Biochemist: Which surface of the target, the DNA repair protein RecO from Paracoccaceae, does this nanobody cover?

The target is: MLDALGADADWPLMYLRWEMMLLEEIGFGLDLTTCAVTGSREDLAYVSPRSGRAVSRNAAGEWADRLLPLPLCLMGQGGASAGEVADGLRLTGHFLNAWLAPQLGHRPLPEARRRLVELLARAR

The starting nanobody is: EVQLVESGGGLVQPGGSLTLSCAASGSTSNIHNMAWYRQAPGKKRELVAGILFEQVIHYMDSVKGRFTISRDNAKNSVYLQMNSLRAEDTAVYYCAAHKDVRRGTETYWGQGTLVTVSS

A model of the two together, with the target as the first chain:
């Protein structure tokens, strides 16, 4: 982690990917391969905050604002905008708070993490 | 581990209505998506409608406006209200439940209920 922070200008994306790996390693991995409703692999644009499964734009319909945005950088695409990384960190932060924090005595996520998300969101 | 029991199929005239029901039993925790599929003779099984635990709903185009899916999360039950039925809706209708497990999703199917739309 520290070496990656010192060697790579896109460290916020690397941090986001680390959080994704953390969730997977501790048994709370997200399933972003197919739409939870339709099974489609196309246009996966959201994630269910309850299940951690992807939802396509078509299936989300009028309920899209109740779902978490799924940024393309988590789908294995190249580079990521600050806004996409911010969306990703909101996604991983949701599941860290919902699934992991209760196991660790309900400690809040670090304040520096919240400030990072806000900074990235403004740079959008 | 999850058993699905459909009911409500039958013979109906064009323009008529039916309500299909499906109840999940067994290890029903973490059922996220519940859905109705159908399969007409000689055709592939197709998704008719799906509904997530969060009440996010999707319909295939040909049934939108005519069919309504709903679910009772406390009973792990899903319903399909079918109105303005057409001959093309004749098929065996299957209930499906998608259960989230640690490393993916397990899908469970009912045995099916026949809907026949005929004069």
């Amino acid at each position: 982690m520290l070496d990656a922070l010192g060697a790579d200008a896109d460290w916020p994306l690397m941090y986001l990917r680390w959080e994704m790996m953390l969730l997977e390693e501790i048994g709370f991995g997200l399933d972003l391969t197919t739409c939870a409703v339709t099974g489609s692999r196309e246009d996966l644009a959201y994630v269910s905050p309850r299940s951690g499964r992807a939802v396509s734009r078509n299936a989300a319909g009028e309920w899209a604002d109740r779902l978490l945005p799924l940024p393309l950088c988590l789908m294995g695409q190249g580079g990521a905008s600050a806004g996409e990384v911010a969306d990703g960190l909101r996604l991983t932060g949701h599941f860290l708070n919902a699934w992991l924090a209760p196991q660790l005595g309900h400690r809040p996520l670090p304040e520096a993490r919240r400030r990072l998300v806000e900074l990235l969101a403004r740079a959008r | 581990e999850v058993q699905l029991v459909e009911s409500g199929g039958g013979l109906v005239q064009p323009g008529g209505s039916l309500t299909l029901s499906c109840a999940a039993s067994g290890s029903t925790s973490n059922i996220h998506n519940m859905a109705w599929y159908r399969q007409a003779p000689g055709k592939k099984r197709e998704l008719v409608a799906g509904i997530l635990f969060e009440q996010v709903i999707h319909y295939m185009d040909s049934v939108k406006g005519r069919f309504t899916i709903s679910r009772d999360n406390a009973k792990n039950s899903v319903y399909l209200q079918m109105n303005s039925l057409r001959a093309e809706d004749t098929a065996v209708y299957y209930c499906a439940a998608h259960k989230d497990v640690r490393r993916g999703t397990e899908t469970y199917w009912g045995q099916g209920t026949l809907v026949t739309v005929s004069s």

Structural biologist: It covers RecO's Ala36 to Thr38 loop, the stretch from Ser48 to Arg53, and a hydrophobic patch of Ala59, Trp63 and Leu67. All structures and binding changes here are computed, with none measured. Numbering is sequential along each chain, and each variant is compared with the baseline, the best design so far.

Biochemist: What does the nanobody do with tyrosine in place of Asn33 and glutamate in place of Asp100?

Structural biologist: Asn33, in CDR1, hydrogen-bonds to the backbone of RecO's Ala36 and Val37; Asp100, in CDR3, grazes RecO's Ser51 and Arg53. Predicted affinity is far lower, and no reliable pose emerges. Tyrosine may crowd the loop, but the two effects are inseparable.

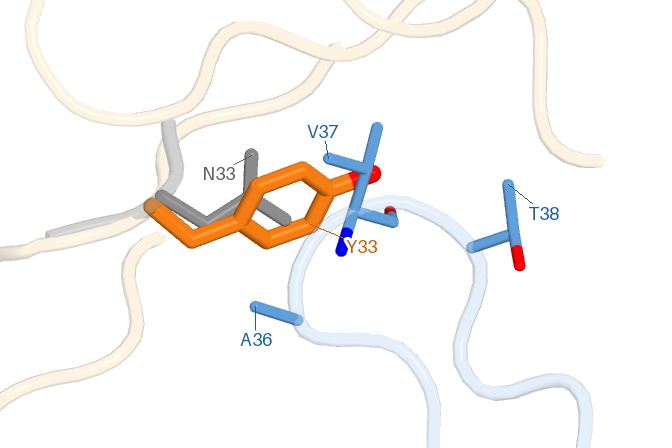
Tyrosine (orange) in place of Asn33 (gray), overlaid on the baseline pose beside RecO's Ala36 to Thr38 (blue). These views use one predicted model apiece and draw its polar contacts as dashes; the text counts only contacts that most of the models share.

Biochemist: And tryptophan in place of Ile57?

Structural biologist: This CDR2 isoleucine brushes RecO's Ala59 and Trp63. The variant is predicted to bind much more weakly and cannot be placed confidently. Perhaps the indole is too bulky.

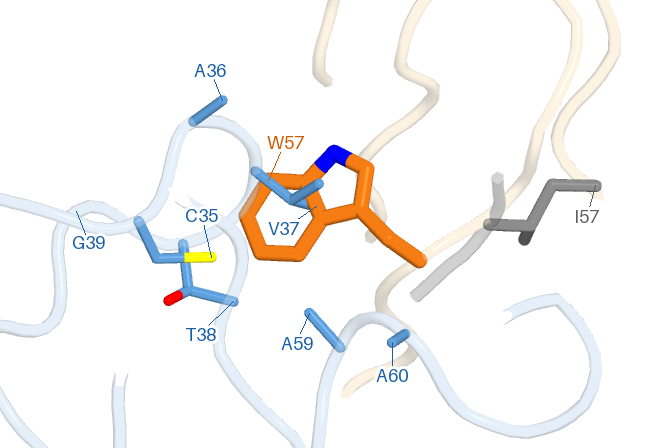
Tryptophan in place of Ile57, overlaid near RecO's Val37 and Ala59.

Biochemist: What about glycine in place of Arg102?

Structural biologist: Arg102, in CDR3, only skims RecO's Gly27. Predicted binding is far worse, with an uncertain pose. That faint contact hardly explains it; glycine may loosen CDR3.

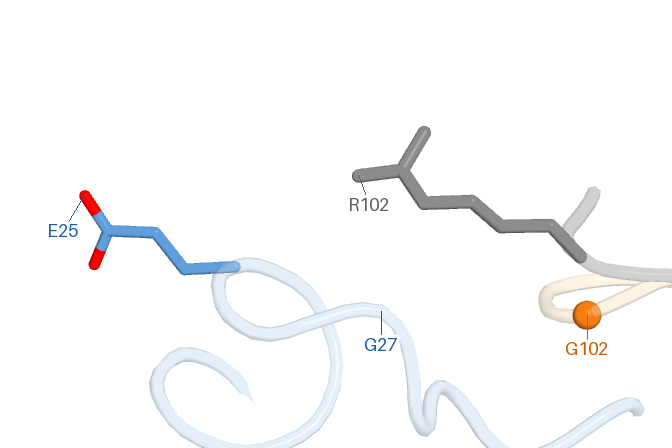
Glycine in place of Arg102, near RecO's Glu25 and Gly27.

Biochemist: Arginine in place of Glu54, with serine in place of Asp100?

Structural biologist: Glu54, in CDR2, hydrogen-bonds to RecO's Ser48 and Arg50 backbone, while Asp100 is peripheral. Predicted affinity is much lower, and the placement is unresolved. Losing the hydrogen-bond acceptor at 54 is a plausible cause, though serine may contribute.

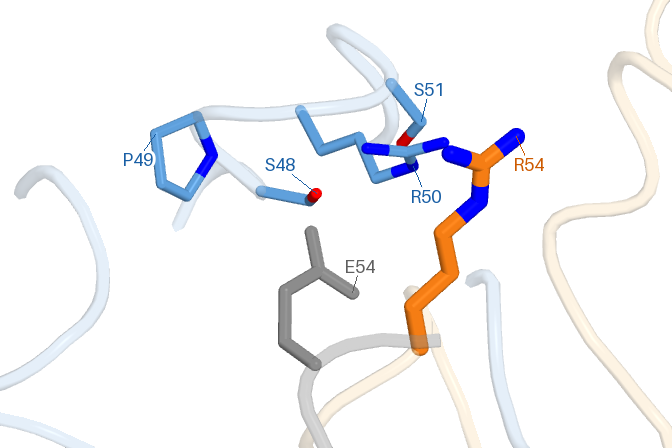
Arginine in place of Glu54, overlaid near RecO's Ser48 and Arg50.

Biochemist: How does histidine in place of Phe53 fare?

Structural biologist: Phe53, in CDR2, rests against RecO's Arg50. This variant is predicted to bind far worse, without a dependable pose. A more polar ring may suit the arginine's hydrocarbon stem poorly.

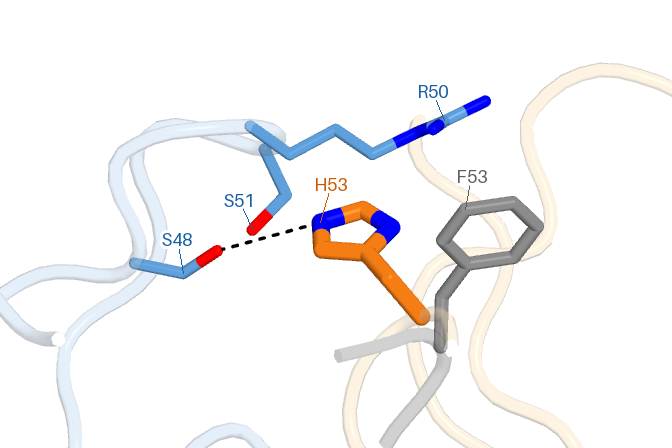
Histidine in place of Phe53, near RecO's Arg50 and Ser51.

Biochemist: And isoleucine in place of Val56?

Structural biologist: Val56, in CDR2, nestles against RecO's Trp63 and Leu67. Predicted affinity is sharply lower, with no clear docking. The fit may be too snug for another carbon.

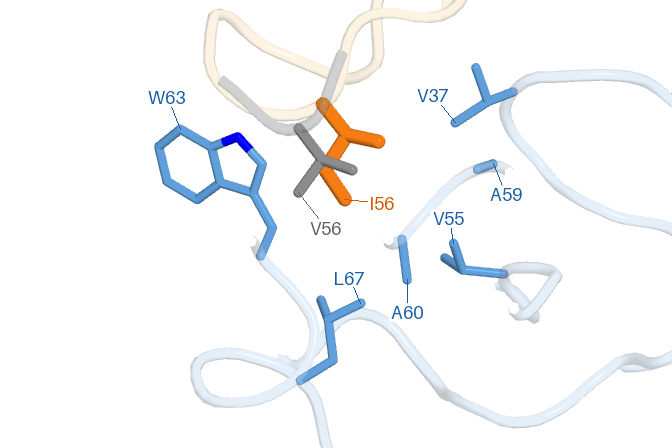
Isoleucine in place of Val56, near RecO's Trp63 and Leu67.

Biochemist: Tyrosine in place of Phe53, plus leucine in place of Ile57?

Structural biologist: Phe53 leans on RecO's Arg50, and Ile57 lightly meets its Ala59 and Trp63. The pair is predicted to bind much more weakly and lacks a trustworthy pose. The added hydroxyl, the shifted branch or both could be responsible.

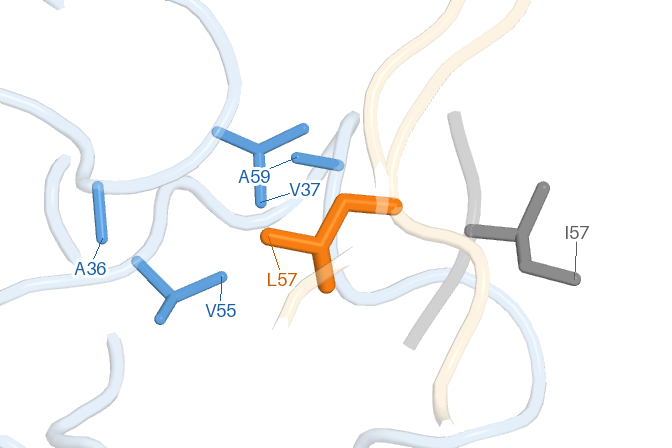
Leucine in place of Ile57, overlaid near RecO's Val37 and Ala59.

Biochemist: What about arginine in place of Asp100?

Structural biologist: The aspartate just reaches RecO's Ser51 and Arg53. Predicted affinity is far lower, leaving the pose in doubt. A long cation may crowd or repel that target arginine.

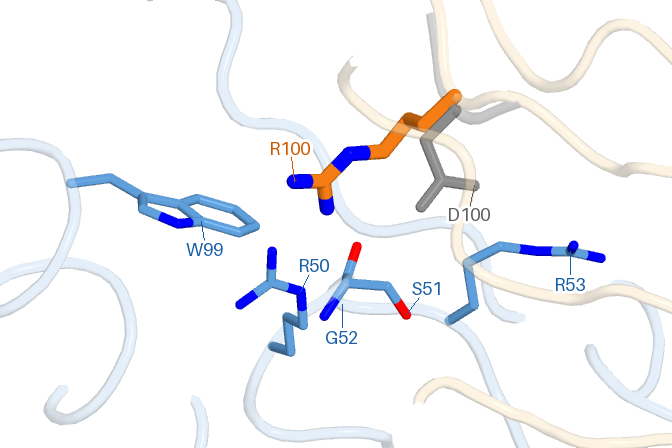
Arginine in place of Asp100, overlaid near RecO's Ser51 and Arg53.

Biochemist: And leucine in place of Gly50?

Structural biologist: Gly50, in CDR2, makes glancing contact with RecO's Val37. The variant is predicted to bind worse, with no settled placement. There is probably little room for a side chain.

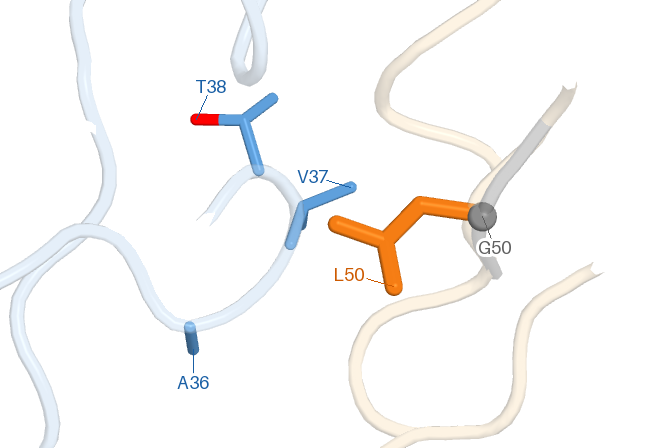
Leucine in place of Gly50, overlaid near RecO's Ala36 to Thr38.

Biochemist: Glycine in place of Asp100, with serine in place of Arg102?

Structural biologist: Asp100 grazes RecO's Ser51 and Arg53, and Arg102 its Gly27. Predicted binding is much weaker, and the pose is unreliable. Such marginal contacts explain little, so CDR3's shape may be changing.

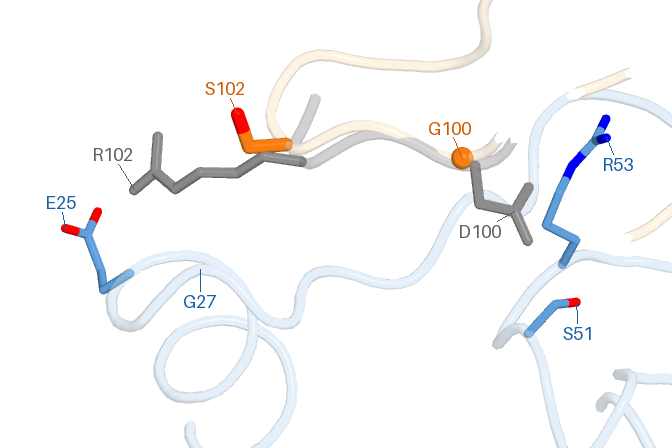
Glycine in place of Asp100 and serine in place of Arg102, overlaid near RecO's Gly27 and Arg53.

Biochemist: What about threonine in place of Asn33?

Structural biologist: Asn33 lies against RecO's Ala36 and bonds to the backbone there and at Val37. Predicted affinity is higher, making this the baseline. Thr33 keeps the Ala36 bond. The nanobody's His32 trades its contacts with RecO's Ser48 and Ser51 for packing against Ala36 and Arg53, while its Phe53 reaches RecO's Ser51. A compact polar residue may let the interface settle differently.

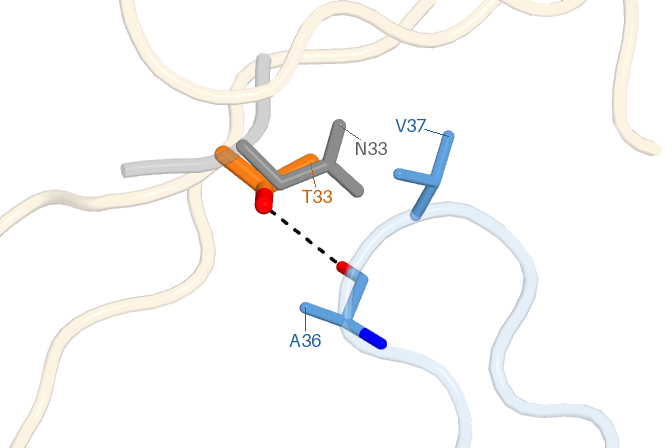
Threonine in place of Asn33, near RecO's Ala36 and Val37.

Biochemist: And leucine in place of Asp100?

Structural biologist: In this baseline, Asp100 sits against RecO's Arg53 and forms a salt bridge with it. The variant is predicted to bind far more weakly, with no convincing pose. Leucine's hydrophobic bulk may fit badly there.

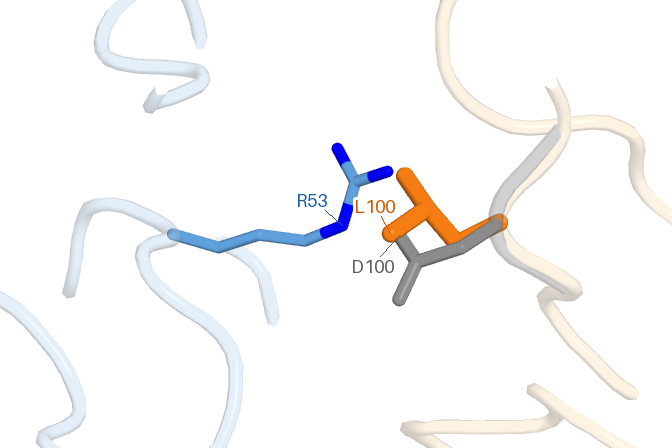
Leucine in place of Asp100, overlaid near RecO's Arg53.

Biochemist: Arginine in place of Thr33, with phenylalanine in place of Ile57?

Structural biologist: Thr33 bonds to RecO's Ala36 backbone, and Ile57 brushes its Ala59 and Trp63. Predicted affinity is much lower, and the arrangement is uncertain. Either larger side chain could obstruct the approach.

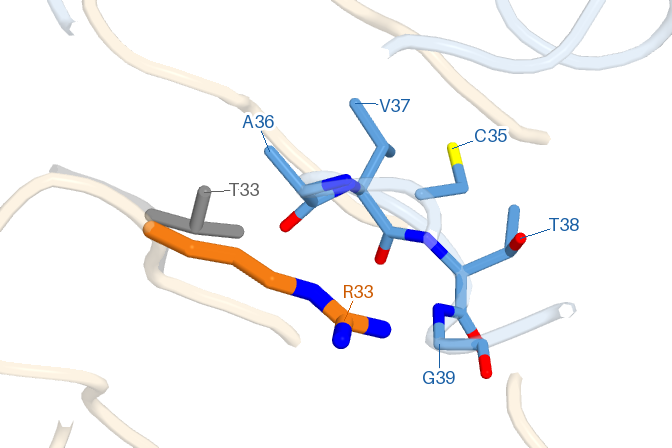
Arginine in place of Thr33, overlaid near RecO's Ala36 and Val37.

Biochemist: Isoleucine in place of Val56, with glutamate in place of His58?

Structural biologist: Val56 now contacts RecO's Val37, Trp63 and Leu67; His58, also in CDR2, covers RecO's Thr38 and Ala59. The pair is predicted to bind far worse and cannot be reliably positioned. Isoleucine alone is unfavorable in the starting design, so glutamate's share is unclear.

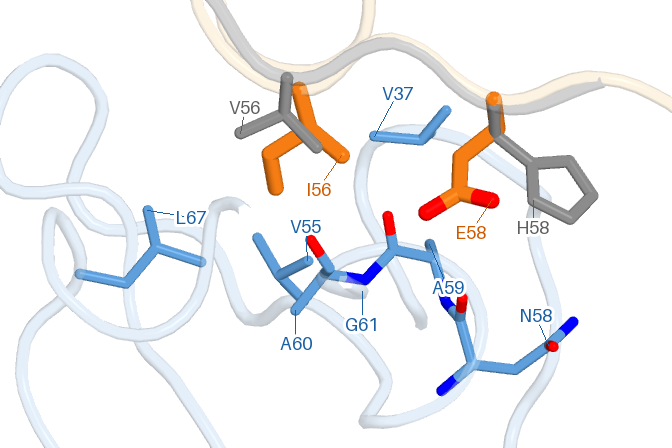
Isoleucine in place of Val56 and glutamate in place of His58, overlaid near RecO's Val37, Ala59 and Leu67.

Biochemist: Isoleucine in place of Phe53, with aspartate in place of Glu54?

Structural biologist: Phe53 lies against RecO's Arg50 and Ser51, while Glu54 has no persistent contact in this baseline. The variant is predicted to bind more tightly, and both substitutions carry forward. Ile53 still meets RecO's Arg50, and Asp54 packs against and hydrogen-bonds to RecO's Ser48 and Arg50, bonding to the latter's backbone.

Nearby, the nanobody's Gln55 backbone and Val56 engage RecO's Arg66, and Ile57 settles onto RecO's Trp63. The nanobody's Leu52 and Val56 lose contact with the target's Ala36 and Val37, respectively. The shorter acid may anchor CDR2 better, but neither substitution can be credited alone.

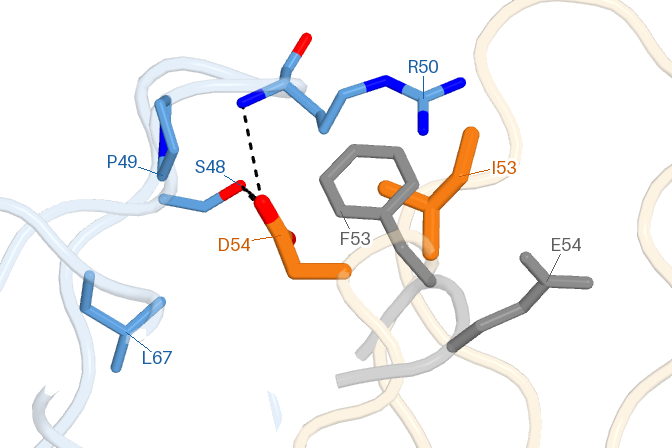
Isoleucine in place of Phe53 and aspartate in place of Glu54, near RecO's Ser48 and Arg50, with the earlier nanobody overlaid on the new pose.

Biochemist: And alanine in place of Asp100?

Structural biologist: Asp100 forms a salt bridge with RecO's Arg53. Predicted affinity is higher, so alanine joins the baseline. It scarcely reaches that arginine, which gains a hydrogen bond to the nanobody's Val101 backbone and loses one to its Thr105. A small side chain may allow this backbone approach where leucine or arginine would not. Serine and glycine are small too, but appear only alongside other substitutions.

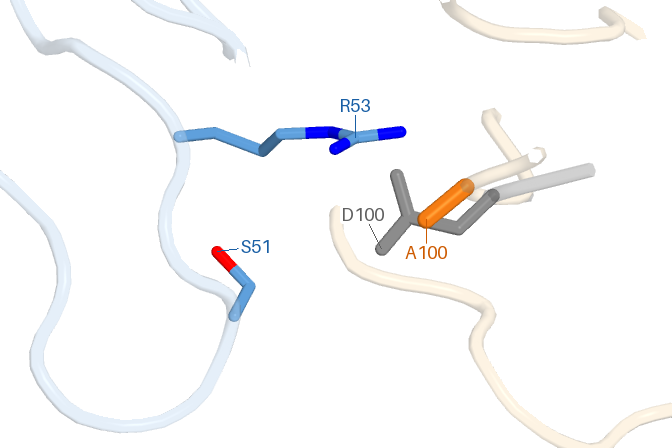
Alanine in place of Asp100, near RecO's Ser51 and Arg53.

Biochemist: Which design ranks highest overall?

Structural biologist: The one carrying Thr33, Ile53, Asp54 and Ala100: EVQLVESGGGLVQPGGSLTLSCAASGSTSNIHTMAWYRQAPGKKRELVAGILIDQVIHYMDSVKGRFTISRDNAKNSVYLQMNSLRAEDTAVYYCAAHKAVRRGTETYWGQGTLVTVSS

It is predicted to bind far better than the start, with moderate confidence in the modelled interface.

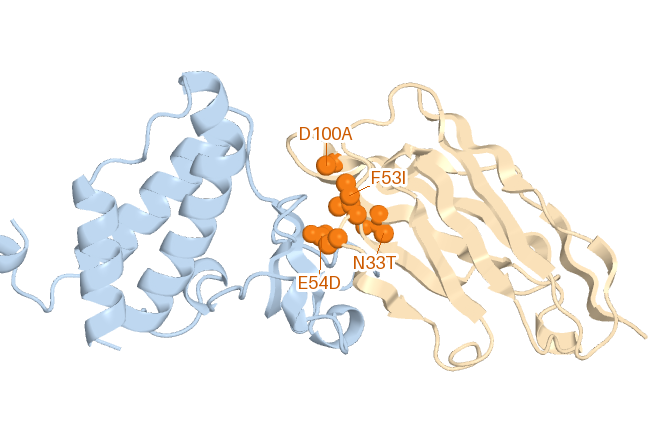
The final complex, with RecO pale blue, the nanobody pale orange and side chains differing from the start as orange spheres.

Biochemist: What does this target want from a binder?

Structural biologist: The predictions favor an interface centered on CDR2. The nanobody's Leu52 and His58, with framework Leu47, cover RecO's Val37 and Thr38. Branched hydrophobic Val56 and Ile57 meet RecO's Trp63 patch, while aliphatic Ile53 paired with a short acid at 54 suits RecO's Ser48 and Arg50.

They also favor compact, polar threonine at nanobody position 33 for RecO's Ala36 backbone, with His32 packing alongside. Alanine suits position 100, where the nearby Val101 and Gly104 backbones bond to RecO's Arg53, and the nanobody's Arg103 pairs with RecO's Glu24.

They disfavor added bulk at nanobody positions 50, 56 and 100, tryptophan at 57, histidine at 53 and glycine at 102. Large residues at 33 and arginine at 54 also look risky, though that evidence comes only from paired substitutions.